# Shaping an antibody interface against an ArsR family regulator

The target was an ArsR family transcriptional regulator from Streptomyces, possibly a single domain of it: MSARMEAATPAVRRAVRALFTEQPYRHLGTGEVLAYCQAHGATSCRLLVRQVLEALAASGLLERLGPDNGRVYRLIRAEDGR

The starting antibody Fv, numbered sequentially along its heavy (H:) and light (L:) chains, was: VH: QVQLKESGPGLVAPSQSLSITCTVSGFSLTSYDVNWVRQPPGKGLEWLGMIWPSGLTFYNSALKSRLSISKDNSKSQVFLKMNSLHTDDTARYYCAREYRIPLDYWGQGTTLTVSS VL: DIQMTQSPASLSASVGETVTITCRASGNIYKSLAWYQQKQGKSPQLLVYYADKLQDGVPSRFSGSGSGTQYSLKINSLQPEDFGSYYCQHSLLSPWTFGGGTKLEIK

Co-folded model of the target and the binder:
Amino acid sequence: MSARMEAATPAVRRAVRALFTEQPYRHLGTGEVLAYCQAHGATSCRLLVRQVLEALAASGLLERLGPDNGRVYRLIRAEDGR
Amino acid sequence: QVQLKESGPGLVAPSQSLSITCTVSGFSLTSYDVNWVRQPPGKGLEWLGMIWPSGLTFYNSALKSRLSISKDNSKSQVFLKMNSLHTDDTARYYCAREYRIPLDYWGQGTTLTVSS
Amino acid sequence: DIQMTQSPASLSASVGETVTITCRASGNIYKSLAWYQQKQGKSPQLLVYYADKLQDGVPSRFSGSGSGTQYSLKINSLQPEDFGSYYCQHSLLSPWTFGGGTKLEIK
């Protein structure tokens, strides 16, 4: 990860978290998340968006579903996770 | 009380543009998605697109080049614009809301006829 | 894009019968599927969401099921007010497409 991407990561993480607060019940692909990040000036880099999504899934905030070329993510909520 | 109501021009000539307004009440456009769906006479439902609380839009792939969805949160209005109309666009046009539960409230729909 | 194949296209049944309508998705939709009823001349109404959750006010003779790519709507003890058209819709990835519909006629 370049130094420029590392500097942008906190802003992207904040934008992605805000998106899942707005859309807490929806399954979102990297494309929809990237569109949101672009519209909010956080990033135009698909790779950075994917890395942030994978990190949030690894930390337990998001559920990751599907194969590498068709991944979707959704917010893990207490009632959904049981 | 949740309500959605569509209004539009009724009759439009081919090649012209359409603008349909969905006026909502009983909920905020800053909290709910709004979807547009059409139904040609005697045919099935076709999803056209949607607008999120943030203003981000998504469209039916086949119609994307001709569609535009926007909104005015303060007026509780969502707008559907469609360019380059042809007779196949004759249909009843609905708006419907979504958040947790998909399309739980629909408007009554408004009919668009595209005819020379 | 995920395509929805709905069957049958039309169906006739008698009051009291049980009918099943099916939708097949071209890819896994992880139960992101809803069923709508549309009576003649009226707007669609939501029946079932997330594949198997019944919307408030919908009679318990309606039930949804399925996972992966295969989903069904079942109507037990068919009533005269159940005639009309039925549509499935997925909500996984844009575009959120509908199935082709099923016209249910009561004998």

Every structure and effect described here was predicted, and nothing rests on a binding measurement.

## CDR-H2 and the target helix

Trial 1 made the replacements H:L56V/L:W96Y. In CDR-H2, H:L56 had rested against the target's helical A35 and Y36, while L:W96 in CDR-L3 lay against target R26. Predicted affinity increased, and this variant became the running best. Valine kept both helix contacts, tyrosine hydrogen-bonded to R26, and H:W52, H:S54 and H:F58 gained contacts with the helix. A smaller side chain may have let CDR-H2 settle closer, though the new bond could equally explain the gain.

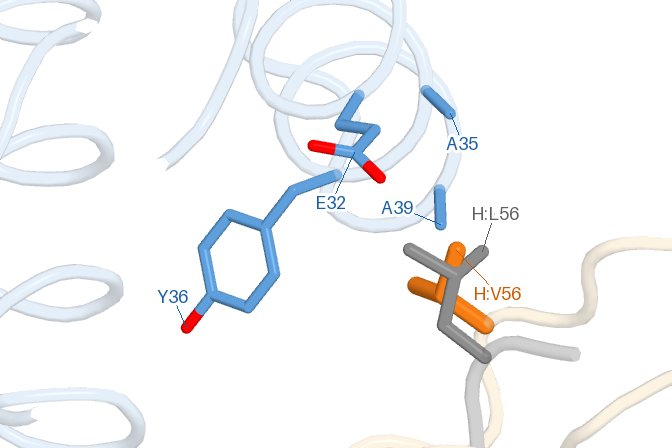
H:L56V near target A35 and Y36, with the old side chain gray, the new one orange and target residues blue. Throughout, dashed lines are the polar contacts of just the one model drawn; the description keeps to bonds found in a majority of the models.

Trial 2 tested H:S54D/H:Y99L/L:Y96W. H:S54 had hydrogen-bonded to target E22 and touched Y36, H:Y99 in CDR-H3 had covered P24 and Y25, and L:Y96 had bonded to R26. The result was a large predicted loss, and the complex could not be modelled reliably. Aspartate beside E22 may have caused repulsion, but an aromatic ring and the R26 bond were removed too.

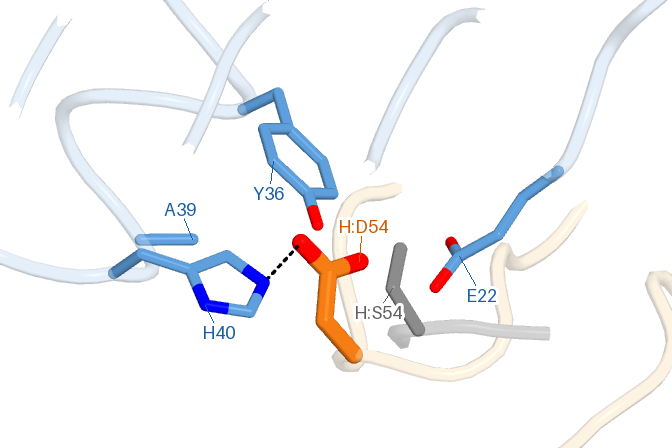
H:S54D beside target E22, Y36 and H40.

Trial 3 introduced H:P53R/H:R100L/L:S32Y. The old residues had touched target E22, touched Y25 and grazed H27, respectively. Predicted binding was much weaker. Arginine bonded to Q23 and the E22 backbone, leucine stayed on Y25, and tyrosine bonded to H27 and R82, but H:S54 lost its bonds to E22. The bulkier residues may have displaced the loops despite making new bonds.

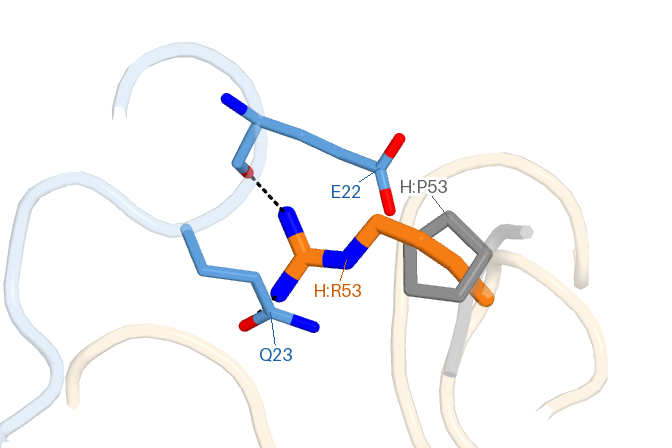
H:P53R near target E22 and Q23.

Trial 4 combined H:V56L/L:L93G, changing the valine on target A35 and Y36 and a CDR-L3 leucine on L28 and V72. Predicted affinity decreased sharply, with no dependable binding arrangement. Since the starting design had accommodated H:L56, suspicion fell more on glycine, which removes a hydrophobic side chain and loosens the backbone.

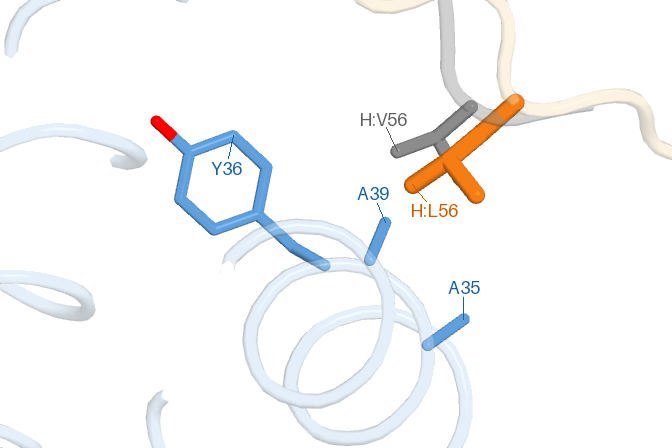
H:V56L facing target A35, Y36 and A39.

## Around target Q23 and its neighbors

In trial 5, H:D33Y/L:L93M replaced a CDR-H1 aspartate bonded to target Q23 and the leucine on L28 and V72. This variant was expected to be a far weaker binder. Tyrosine bonded to Q23 and R26, but H:W52 lost Q23, H:P53 lost E22, and methionine reached only V72. The large ring probably crowded CDR-H2.

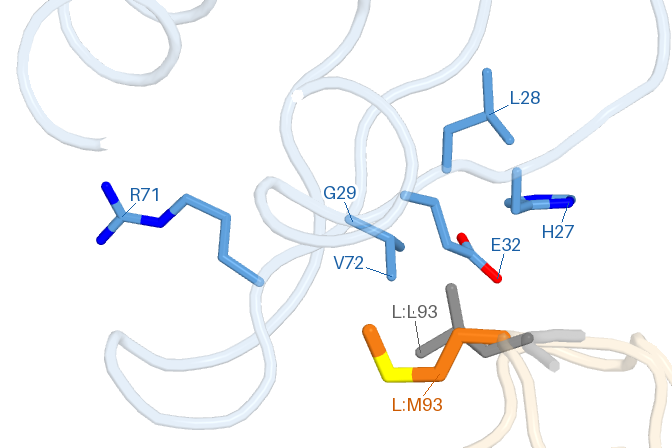
L:L93M near target L28 and V72.

Trial 6 made H:D33N/H:P53A, again at the Q23 partner and at the proline against target E22. Predicted affinity was essentially unchanged, and the running best was retained. Asparagine kept the Q23 bond. Alanine made no lasting contact and H:S54 lost E22 and Y36, while CDR-H3 gained contacts with Y25 and R26, perhaps in compensation. A negative charge at H:33 appeared dispensable.

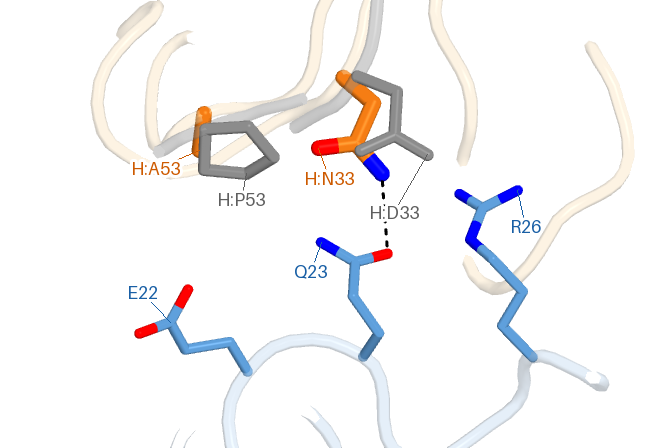
H:D33N/H:P53A with target E22, Q23 and R26.

## Aromatic positions in CDR-H2

Trial 7 tried H:W52F/H:V56W. H:W52 had spanned target L19, Q23, R26, L28, E32 and Y36, and H:V56 had sat on A35 and Y36. Predicted binding was far weaker, and the antibody's placement became uncertain. Phenylalanine may have underfilled the broad site, or the new tryptophan may have collided with the helix.

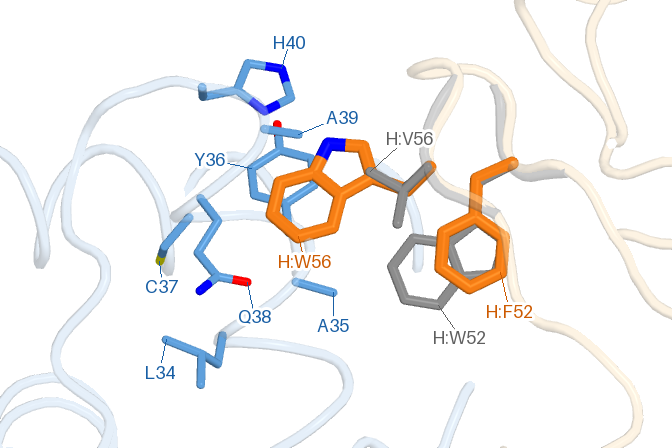
H:W52F/H:V56W, laid onto the earlier design's pose, near target A35, Y36 and A39.

Trial 8 brought together H:P53Q/H:F58Y/L:Y50D. The proline had touched target E22, the phenylalanine E32 and A35, and the CDR-L2 tyrosine only the edge of Y25. A large predicted loss followed. Glutamine and the new tyrosine kept the old contacts and added bonds to the E22 and E32 backbones, while aspartate made no stable contact. These contacts did not explain the loss.

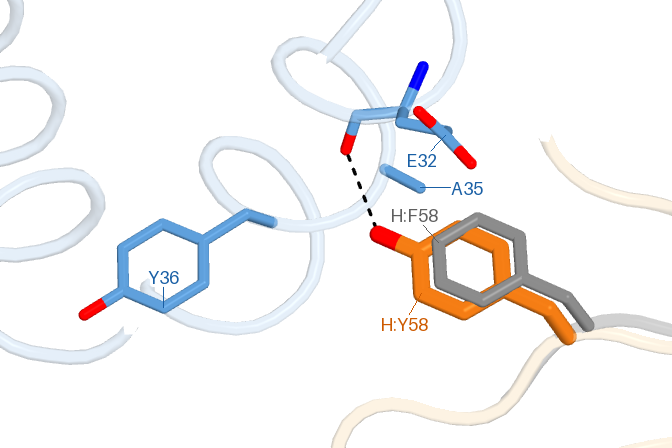
H:F58Y against target E32, A35 and Y36.

## The target loop from Y25 to H27

Trial 9 made H:R100K/L:L92I/L:P95Q. H:R100 had lain against target Y25 and L:L92 against H27, whereas L:P95 had no persistent target contact. There was a predicted gain, making this the running best. Lysine and isoleucine kept the same partners, and glutamine stayed clear of the target. L:L93 gained a backbone-to-backbone hydrogen bond with H27, L:Y30 reached H27, and L:Y50 closed on Y25, although bonds to E22 and E32 were lost. The CDR-L3 replacements may have reseated the light chain, but none was tested alone.

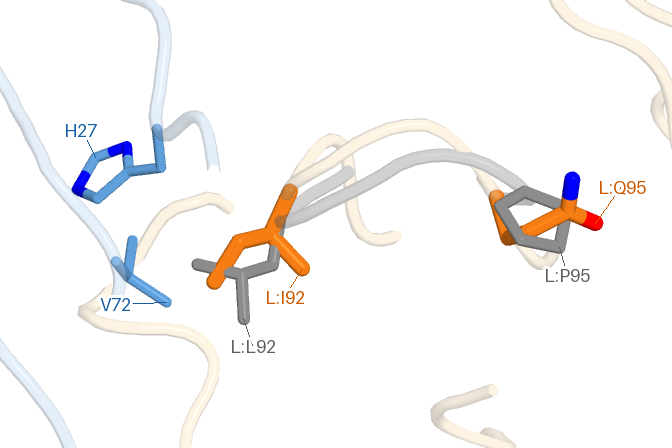
L:L92I/L:P95Q with target H27 and V72.

Trial 10 tested L:S32H/L:Y50M. The CDR-L1 serine had bonded to target H27, and the tyrosine had leaned on Y25. Predicted affinity decreased. Histidine kept the H27 bond, but methionine lost Y25 and H:D33 lost its Q23 bond. As in trial 8, removing the L:50 ring may have cost useful aromatic packing.

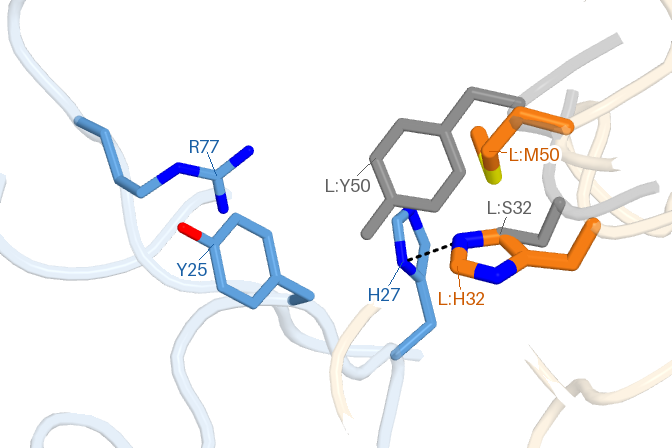
L:S32H/L:Y50M near target Y25 and H27.

Trial 11 introduced H:D33T/H:I101T/H:P102Q/L:S32A. H:D33 had bonded to target Q23 and formed a salt bridge with R26, the two CDR-H3 residues had no lasting contacts, and L:S32 had bonded to H27. The variant was expected to be a stronger binder and took over as the running best. H:T33 bonded to R26, and H:T101 settled against Y25 and R26. Glutamine only brushed R82, as alanine did H27, and L:L93 lost V72. Compact polar side chains may have fitted better around R26, where H:E98 still supplied a negative charge.

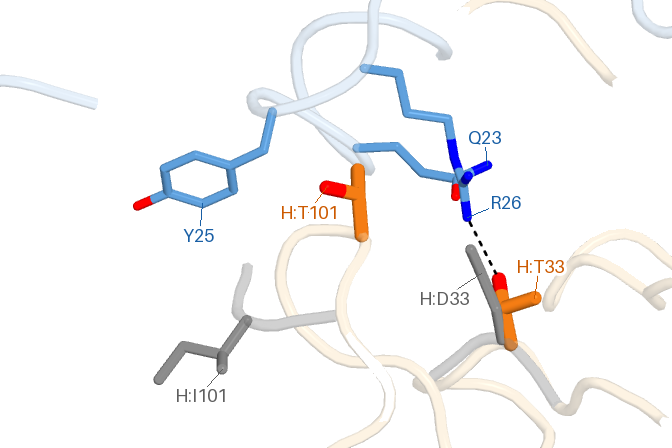
H:D33T/H:I101T around target Q23, Y25 and R26.

Trial 12 applied H:T33I/H:E98I/L:S94T. The heavy-chain residues had held target R26 by a hydrogen bond and a salt bridge, and L:S94 had bonded to E32. Predicted binding was much weaker. All three polar interactions vanished, and H:T101 also lost R26. Surrounding a charged arginine with isoleucines probably left it poorly compensated for shedding water.

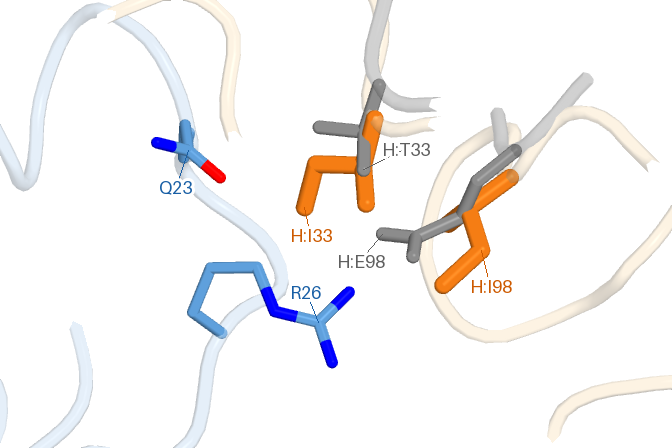
H:T33I/H:E98I beside target Q23 and R26.

## Between target L28 and the helix

Trial 13 made H:P53V/H:S54M/H:F58M/L:L93F. H:P53 had skimmed target Q23, H:S54 had touched Y36, H:F58 had covered E32 and A35, and L:L93 had contacted L28 and E32 besides its H27 backbone bond. Predicted affinity fell steeply. Valine still skimmed Q23, H:M54 extended to H40, and H:M58 lost A35. Phenylalanine kept the backbone bond but lay on G29, G70 and V72, while L:S94 lost its E32 bond. The ring may not have fitted the leucine's niche.

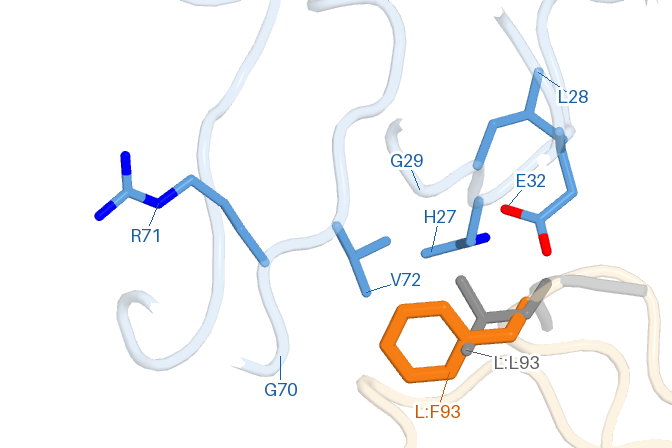
L:L93F among target L28, G29, E32, G70 and V72.

In trial 14, H:S54T/L:S94T added a methyl group to each of the serines facing target Y36 and E32. The predicted loss was large. H:T54 touched Y36 and H40, while L:T94 touched E32 without bonding to it, as in trial 12. Branching may have turned the hydroxyl away from the carboxylate, though H:T54 could also have contributed.

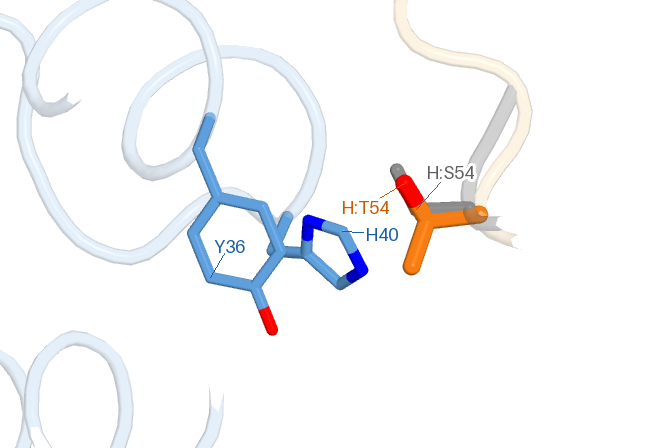
H:S54T near target Y36 and H40.

## Contacts of CDR-L3 and its neighbors

Trial 15 combined H:T33D/L:I92N/L:Y96Q. The threonine and tyrosine had bonded to target R26, and the isoleucine had rested on H27. This design was expected to be a much weaker binder. Aspartate restored the Q23 bond and R26 salt bridge, and asparagine bonded to H27, but glutamine scarcely reached R26. The new bonds apparently could not make up for removing an aromatic ring and a nonpolar contact.

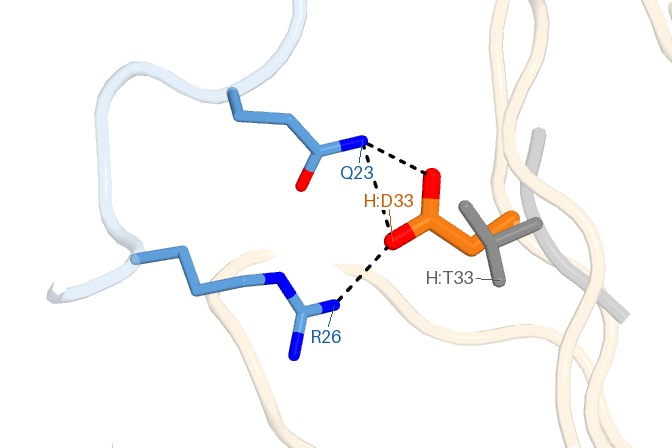
H:T33D with target Q23 and R26.

Trial 16 tested H:W52E/L:L93E. The tryptophan had covered target L19, Q23, R26, L28 and Y36, and the leucine had touched L28 and E32 and bonded to the H27 backbone. Predicted affinity decreased greatly, and no trustworthy complex emerged. Glutamates were probably poor substitutes on this partly hydrophobic surface, especially near the acidic E32.

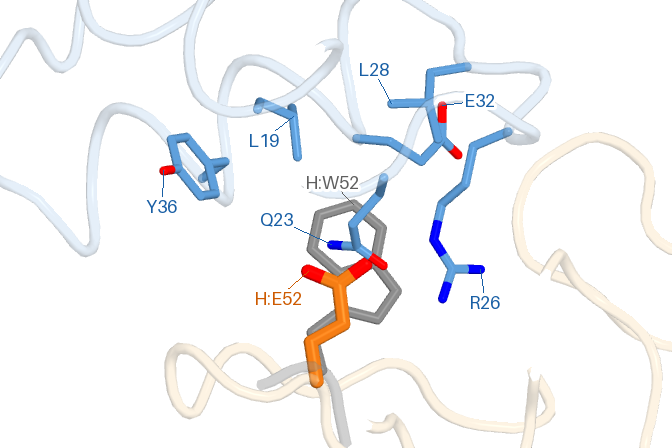
H:W52E, laid onto the earlier design's pose, among target L19, R26, L28 and Y36.

Trial 17 made H:K100R/H:Q102Y/L:I92D. Lysine had touched target Y25 and R82, glutamine had grazed R82, and isoleucine had contacted H27. Predicted binding was far weaker. Arginine bonded to Y25 and aspartate to H27, but neither heavy-chain replacement held R82, H:T33 lost its R26 bond, and L:Y30 lost H27. As in trial 15, a polar residue at L:92 may have cost more in desolvation than its bonds returned.

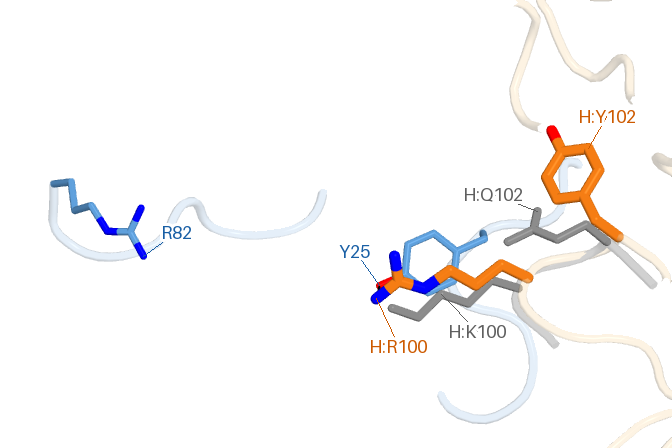
H:K100R/H:Q102Y near target Y25 and R82.

Trial 18 introduced L:Y30S/L:Y49H/L:L93I/L:S94V. L:Y30 had touched target H27 and L65 and bonded to the G66 backbone, and framework L:Y49 had touched R82. L:L93 had engaged H27, L28 and E32, and L:S94 had bonded to E32. The outcome was a large predicted loss. Serine and histidine made no stable contacts, isoleucine merely brushed V72, and valine touched E32 without a bond. A new salt bridge from H:K100 to target E79 apparently could not offset so much lost light-chain contact.

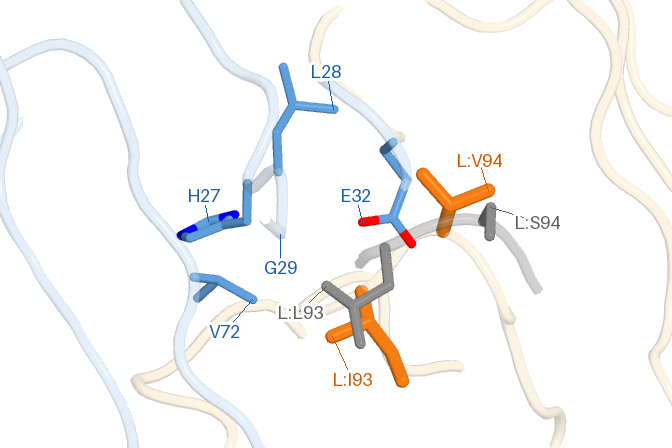
L:L93I/L:S94V near target H27, L28, E32 and V72.

## What the target wants from a binder

The best design came from trial 11 and carried the replacements of trials 1, 9 and 11. It was expected to be a far stronger binder than the start, and its interface was modelled with confidence.

Its sequence was: VH: QVQLKESGPGLVAPSQSLSITCTVSGFSLTSYTVNWVRQPPGKGLEWLGMIWPSGVTFYNSALKSRLSISKDNSKSQVFLKMNSLHTDDTARYYCAREYKTQLDYWGQGTTLTVSS VL: DIQMTQSPASLSASVGETVTITCRASGNIYKALAWYQQKQGKSPQLLVYYADKLQDGVPSRFSGSGSGTQYSLKINSLQPEDFGSYYCQHSILSQYTFGGGTKLEIK

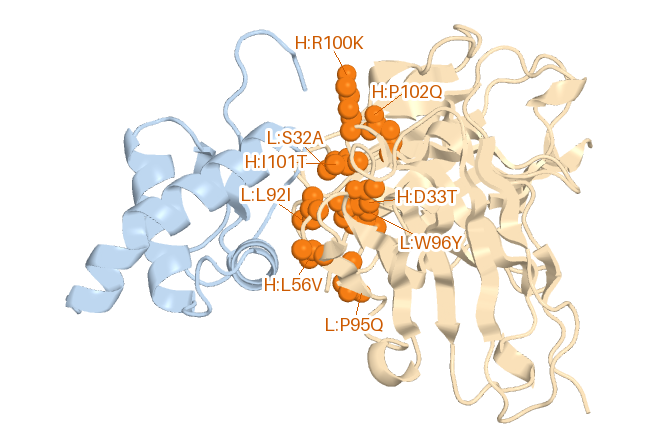
The final complex, with the target pale blue, the binder pale orange and side chains differing from the start as orange spheres.

Replacements always came in groups, so preferences at single positions remain inferences. The predictions favored polar partners around target R26: an acid at H:98 and hydroxyls from H:T33 and L:Y96, with a compact H:T101 alongside. They favored the broad ring of H:W52 across L19, L28 and Y36, and small H:S54 and H:V56 with aromatic H:F58 against the helix. Around H27 and L28 they favored aliphatic L:I92 and L:L93, with an unbranched L:S94 bonding to E32. Tyrosines at L:30, L:49 and L:50, together with H:K100, covered the flanking L65, Y25 and R82.

The predictions disfavored designs with bulky residues at H:33 or H:56, nonpolar substitutes for the R26 partners, acids near E22 or E32, or polar residues at L:92. Extra hydrogen bonds alone did not ensure stronger predicted binding.